Substitutions in a minibinder against a bacterial ACT domain protein

The target is an ACT domain-containing protein from a Bacteroidales bacterium.

Target sequence: MERIMDKYFLNVLVRDRLDILNRITTLFIQKYLPVECVSYNSTADNMAVINLICFCPDENIMKRIVNQANTMVDVSEVYYTKAYKAASKFF

Starting binder sequence: NEDDSPIEETAKSSLERIGGNLFLTLDVTIIEYFDPEDPDDAEVVRFTISAEMDEDGNVDIELEGDVPQKYGAYQSKALKRVIQVLEAAQ

Structure prediction before any mutation:
Amino acid sequence: MERIMDKYFLNVLVRDRLDILNRITTLFIQKYLPVECVSYNSTADNMAVINLICFCPDENIMKRIVNQANTMVDVSEVYYTKAYKAASKFF
Amino acid sequence: NEDDSPIEETAKSSLERIGGNLFLTLDVTIIEYFDPEDPDDAEVVRFTISAEMDEDGNVDIELEGDVPQKYGAYQSKALKRVIQVLEAAQ
């Protein structure tokens, strides 16, 4: 049975250290979630915003990723939204 | 016996610095052969990871290509490698 995946947008507010990008993306890599794109953008207050687009079959997996990210040193805020317009039918 | 199926992984990378911006491209080809007597009986998967980092450390990474879930570990490995290269270059 093929798995249906929904598209998610993740936003993470972090301290401005690029090694944090590696740690955040590792959460998705370890679960073998397809990642479409990742951005890391510095802001003026020694903070940075990570934006990540991924596909995930189960929103509970996304909730666990958010919980894991929130425990990390230098992670301030983690948000995600589910894309209602992006039906994942090409799997 | 599919456990012994040969899988070829090849990667070609470029890394350039243009006007203070770093550009990294990683092109990956995965070939799994199903019949040792017929090399055309194979599955070929290609994907590209393109990354750009500016002088301020802003990064954009895009992944292109259809990667069936069976080969997802190769994409994950490549993404991790790209991020490690960017981190080392900062």

Every structure and every effect on binding described here is a computed prediction, and none has been measured.

The first step is S76D, in the binder's helix, where the serine rests against target I29. Predicted affinity holds steady, and the starting sequence remains the working design. The aspartate touches I29 too, so this spot seems to tolerate a small charged side chain without profiting from it.

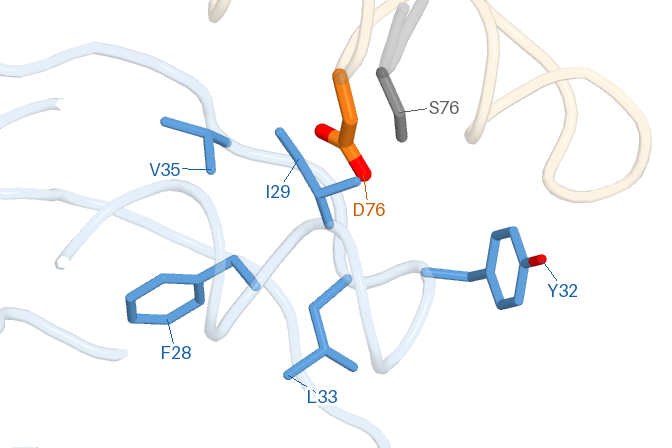
S76D near target I29, Y32 and V35, with the old side chain in gray, the new one in orange and target residues in blue. Throughout, dashed lines are the polar contacts of just the one model drawn; the text counts only contacts that most of the models share.

Next come L22G and G57N. Binder L22, in the second strand, has no lasting contact with the target, while G57, in the fourth, grazes target Y40. The pair makes no real difference to predicted affinity and is set aside. N57 reaches target S42 as well as Y40, but probably too lightly to matter.

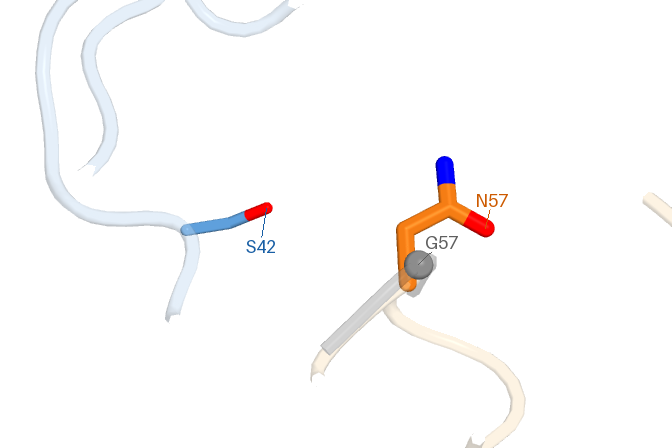
G57N beside target S42.

I83K changes a binder helix residue that lies against N22 and T25 of a target helix. The predicted loss is large, and the binder can no longer be placed on the target with confidence. A likely reason is that lysine brings a charge into a snug space between helices, where water cannot easily reach it.

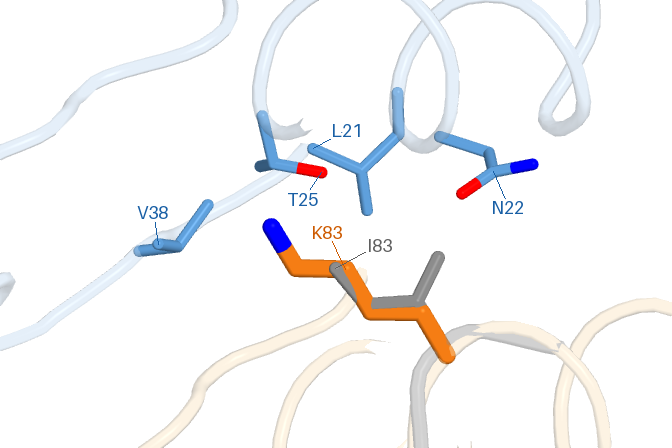
I83K overlaid on the working design's pose, near target L21, N22, T25 and V38.

The same position changes again in I83L, together with I61Q. Binder I61 sits in the fourth strand and pairs its backbone with target V38. Predicted affinity falls steeply, and no reliable complex emerges. Glutamine may be too polar for the seam between the strands, or leucine the wrong shape at 83; this step cannot separate the two.

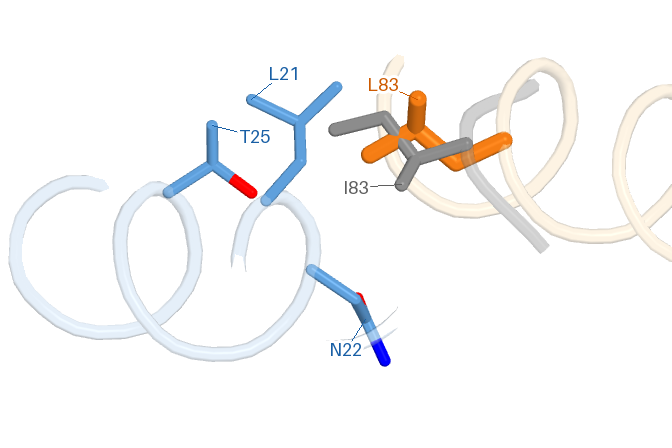
I83L overlaid on the working design's pose, near target L21, N22 and T25.

Q69E and L79F alter a binder loop residue that brushes target R3 and a helix residue nestled against target I29 and V35. The result is a predicted loss. E69 forms a salt bridge with R3 and touches target M5, while F79 leaves I29 and lies along target V35 to V38. The ring may be too bulky for leucine's place, though either substitution could be responsible.

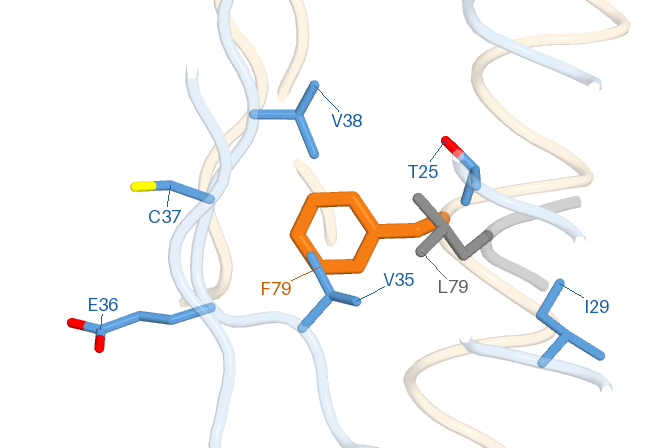
L79F among target T25, I29 and V35 to V38.

E9V, N58E and L63V arrive together. Binder E9 makes no steady contact, N58 leans on target N41 and hydrogen bonds to the backbone of S42, and L63 touches target V35 while pairing with the backbone of E36. Predicted affinity drops sharply, leaving no trustworthy pose. One possible cause is that glutamate, unlike asparagine, has no side-chain NH to donate to a backbone carbonyl.

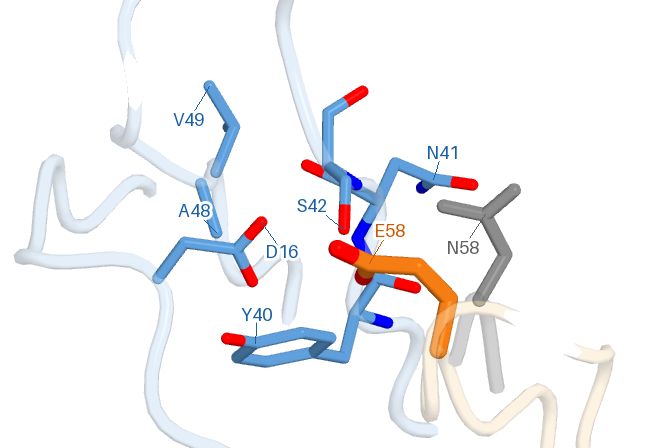
N58E overlaid on the working design's pose, near target Y40, N41 and S42.

The next step combines I61M, L79F and Q90F. Binder I61 pairs with target V38, L79 meets target I29 and V35, and the terminal Q90 rests on target L18. Predicted affinity falls. M61 keeps the backbone pairing and packs against target L21 and V38, but F79 again gives up I29, and F90 lets go of L18. Those missing contacts may outweigh what methionine adds.

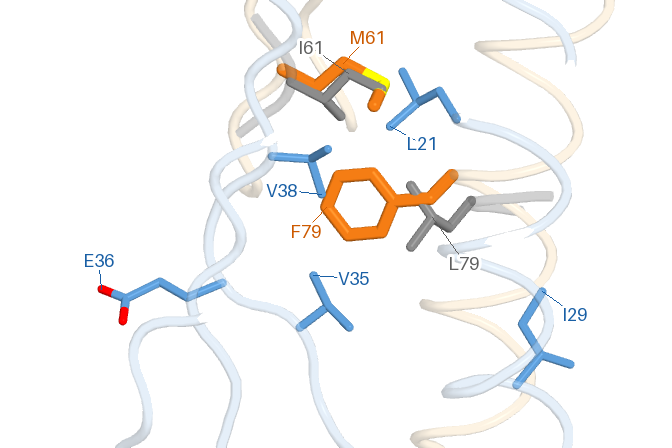
I61M and L79F with target L21, I29, V35, E36 and V38.

Q69N shortens the binder side chain that brushes target R3, and A73L enlarges a helix residue that sits against target Y32. Predicted affinity is essentially unchanged, so the starting sequence stays. N69 only skims R3 and Y32, and L73 has no steady contact, which suggests that this edge contributes little in the present pose.

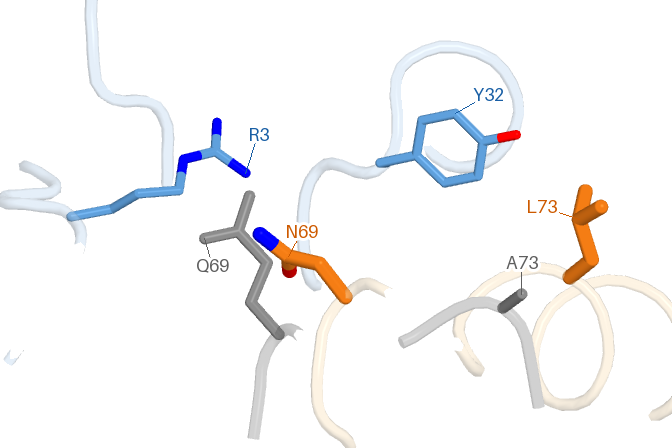
Q69N and A73L near target R3 and Y32.

G57N returns with E62L, both in the binder's fourth strand. G57 grazes target Y40, and E62 grazes target E36 and C37. This brings a predicted gain, and the variant becomes the working design. The contacts hardly explain it: both remain faint, with N57 adding a brush against target S42. Removing a negative charge beside E36 may help, and G57N's earlier neutral showing points toward E62L without isolating it.

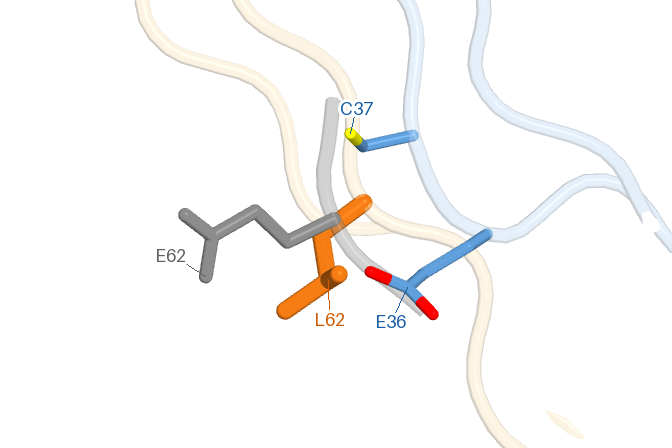
E62L beside target E36 and C37.

R46E reverses a charge in the binder's third strand, at a position with no steady target contact. Predicted affinity stays level, and the substitution is not kept. E46 is just as uninvolved, and although binder L63 picks up contact with target V35 and L79 with target I29, these shifts bring no evident benefit.

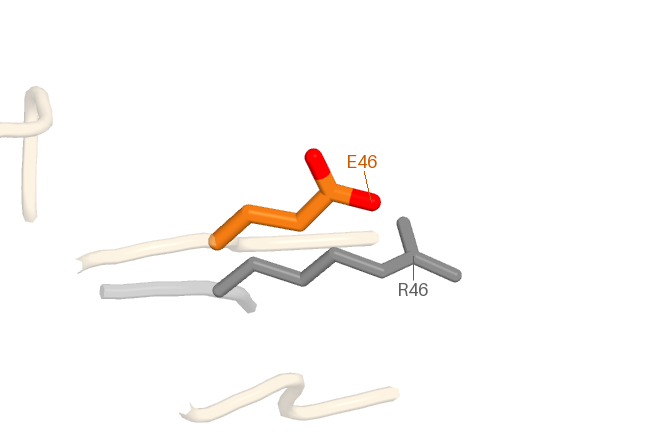
R46E, with no target residue close enough to draw.

L24Y, in the binder's second strand, also replaces a residue clear of the interface. There is neither a predicted gain nor a loss, and the working design stands. Y24 stays off the target. Elsewhere, binder L63, L79 and Q90 settle against target V35, I29 and L18 respectively, apparently to little effect.

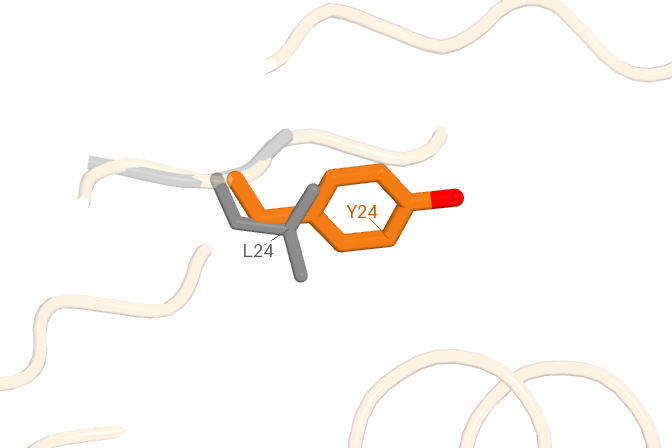
L24Y, with no target residue near enough to show.

R46E is then tried with V59I and L86V. Binder R46 is away from the interface, V59 touches target L18 and pairs its backbone with Y40, and L86, in the helix, barely reaches L18. Predicted affinity rises, and all three carry forward. I59 keeps its contacts and adds side-chain packing on Y40, while E46 and V86 make no steady contact. Isoleucine's extra carbon plausibly fills space while preserving the branched shape that suits a strand. Other contacts shift too: binder Q69 now hydrogen bonds to the backbone of target R3, and A73 meets target Y32, while N58 slips off target N41.

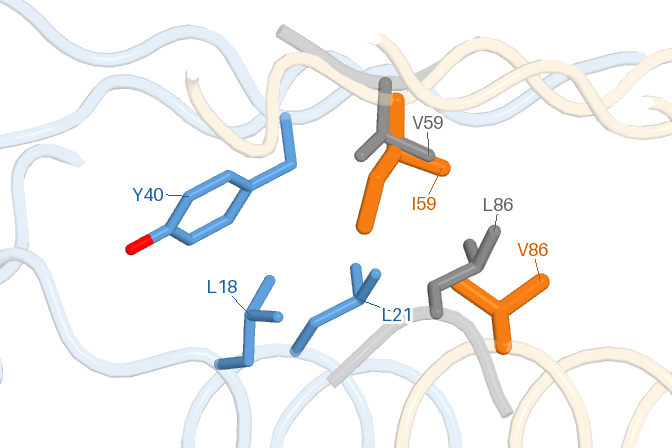
V59I and L86V near target L18, L21 and Y40.

The following step makes L62R, L63K, Q69W and E87Q. Binder L62 skims target E36 and C37, and L63 packs against V35 and E36. Binder Q69 lies on target E2, R3 and M5, and E87, in the helix, touches target D19. The outcome is a predicted loss. R62 packs on C37 and K63 forms a salt bridge with E36, but K63 abandons V35, W69 lacks the hydrogen bond to R3, and Q87 makes only glancing contacts. Binder A73 and L79 also lose target Y32 and I29. The new charge pair seems a poor trade for all this.

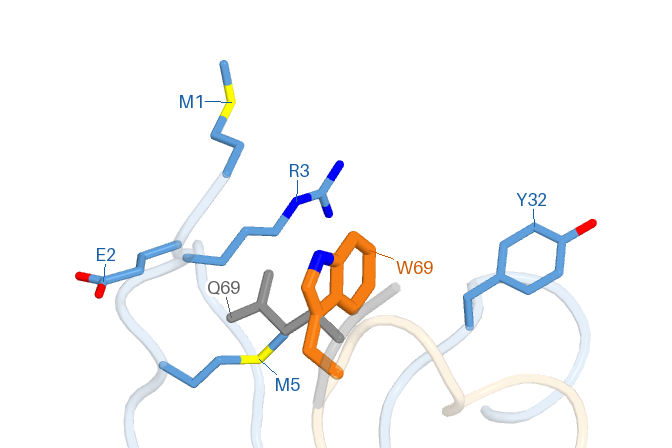
Q69W near target M1, E2, R3, M5 and Y32.

I59L, I61Q and E87R change the binder residues that pair with target Y40 and V38 and the one touching target D19. Predicted affinity plunges, and the placement of the binder becomes uncertain. Arginine should complement D19, so suspicion leans toward the strand, which gives up two beta-branched residues and takes a polar one at 61.

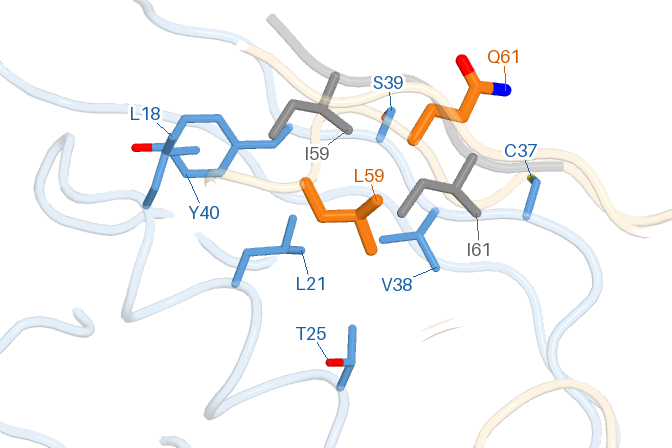
I59L and I61Q overlaid on the working design's pose, near target L18, L21 and C37 to Y40.

I61F, L63Y and Q69L replace the binder's strand partners for target V38 and E36, along with the glutamine bonded to target R3. A large predicted loss follows. F61 packs on target L21 and V38, and Y63 on V35, E36 and C37, but the backbone pairing with E36 disappears. L69 touches target R3 and F91 without a hydrogen bond. Two rings may crowd the paired strands, although the loop substitution could matter as much.

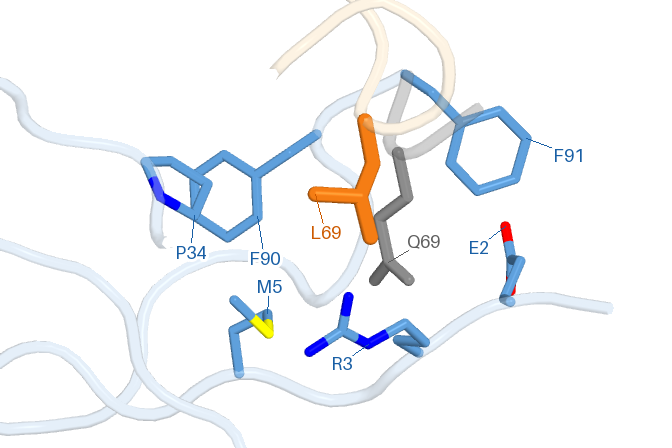
Q69L near target E2, R3, M5, P34, F90 and F91.

Q69E now appears alone, at the binder residue that lies on target E2, R3 and M5 and bonds to R3's backbone. Predicted affinity falls a long way. E69 leaves all three for target Y32, without the salt bridge it made earlier, and binder A73, L79 and E87 each lose a contact. Glutamate cannot donate a hydrogen bond and may be repelled by E2, so the amide appears important now that this loop is engaged.

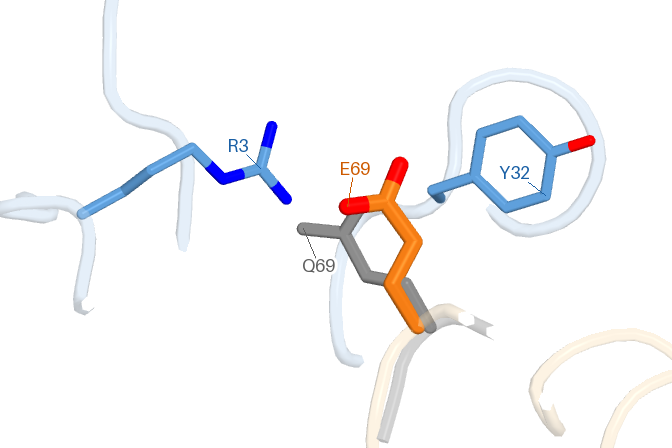
Q69E near target R3 and Y32, with the previous binder overlaid on the new pose.

I61D and K70E alter the binder's partner for target V38 and a loop lysine with no steady contact. The predicted loss is severe, with no dependable pose to inspect. Aspartate is the likelier cause, since it favors strands poorly and would carry a charge toward target L21 and V38.

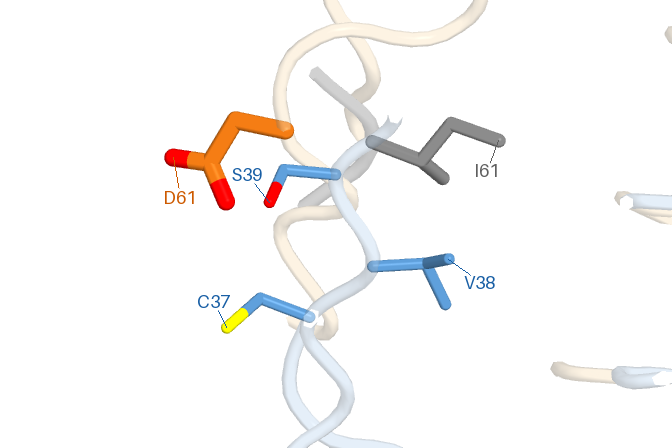
I61D overlaid on the working design's pose, beside target C37, V38 and S39.

L63V, on its own, trims the binder residue that packs against target V35 and E36 and pairs with E36's backbone. Predicted affinity rises, and the working design adopts it. V63 preserves those contacts, and binder Q69 gains a hydrogen bond to target E2. Valine's preference for strands may steady the pairing. Its earlier loss alongside E9V and N58E may therefore reflect those companions or the different background.

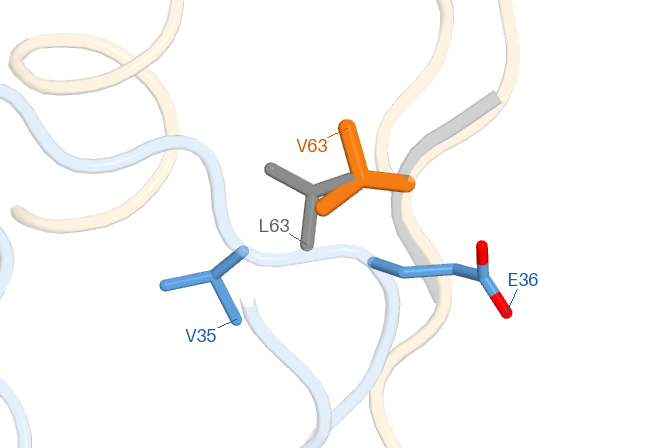
L63V beside target V35 and E36.

D3E, P6V, D60L and G72Y come as a group. Binder D3 and P6, near the N-terminus, and G72, in the helix, have no steady contacts, while D60, in the fourth strand, skims target V38 and S39. The group yields a predicted gain and is kept. Y72 now packs against target P34, L60 lightly touches target C37 to S39, and binder L62 settles on C37, though Q69's bond to target E2 goes. E3 and V6 remain off the target. A ring against proline and a less charged strand are both plausible benefits, but neither is isolated.

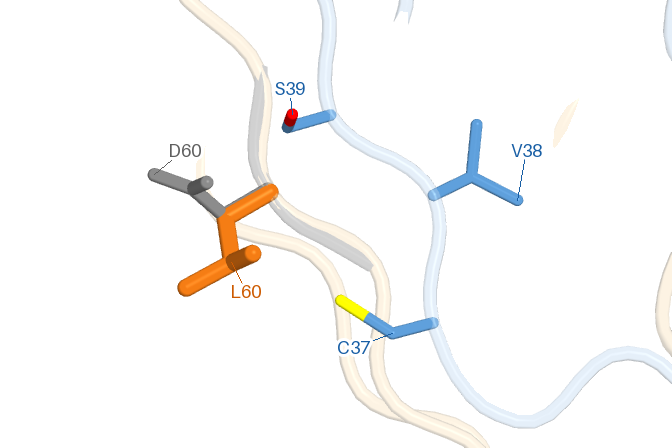
D60L beside target C37, V38 and S39.

This is the best design of the run, with a confidently modelled interface and a large predicted gain over the start. It carries D3E, P6V, R46E, G57N, V59I, D60L, E62L, L63V, G72Y and L86V.

Final binder sequence: NEEDSVIEETAKSSLERIGGNLFLTLDVTIIEYFDPEDPDDAEVVEFTISAEMDEDNNILILVEGDVPQKYYAYQSKALKRVIQVVEAAQ

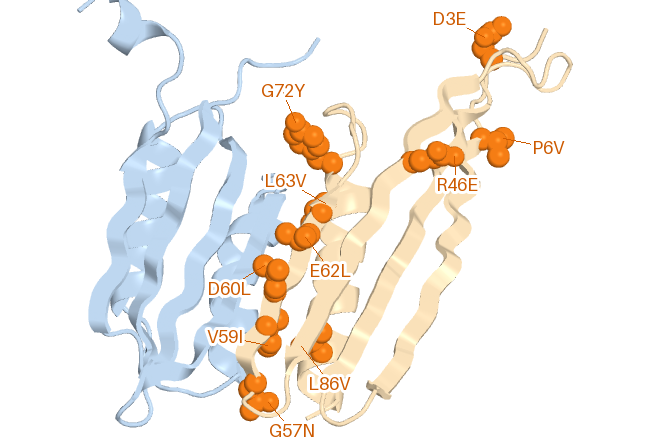
The final complex, with the target in pale blue, the binder in pale orange and side chains that differ from the start as orange spheres.

The predictions favor a binder that extends the target's sheet, with binder positions 59, 61 and 63 pairing with target Y40, V38 and E36. Beta-branched hydrophobic side chains suit this strand: isoleucine at 59 and 61, and valine at 63. Every variant replacing I61 has lower predicted affinity, though each includes other substitutions. Leucines at binder 60 and 62 accompany gains where acids once stood, and N58 bonds to the backbone of target S42.

Along the binder's helix, the predictions favor leucine at 79 against target I29 and V35, isoleucine at 83 against target N22 and T25, and possibly tyrosine at 72 against target P34. In the neighboring loop, glutamine at 69 holds the backbone of target R3. The clearest things to avoid are lysine at binder 83 and glutamate at 69. With less certainty, the predictions also disfavor polar residues at 61, rings at 61, 63 and 79, and salt bridges that come at the expense of packing or hydrogen bonds.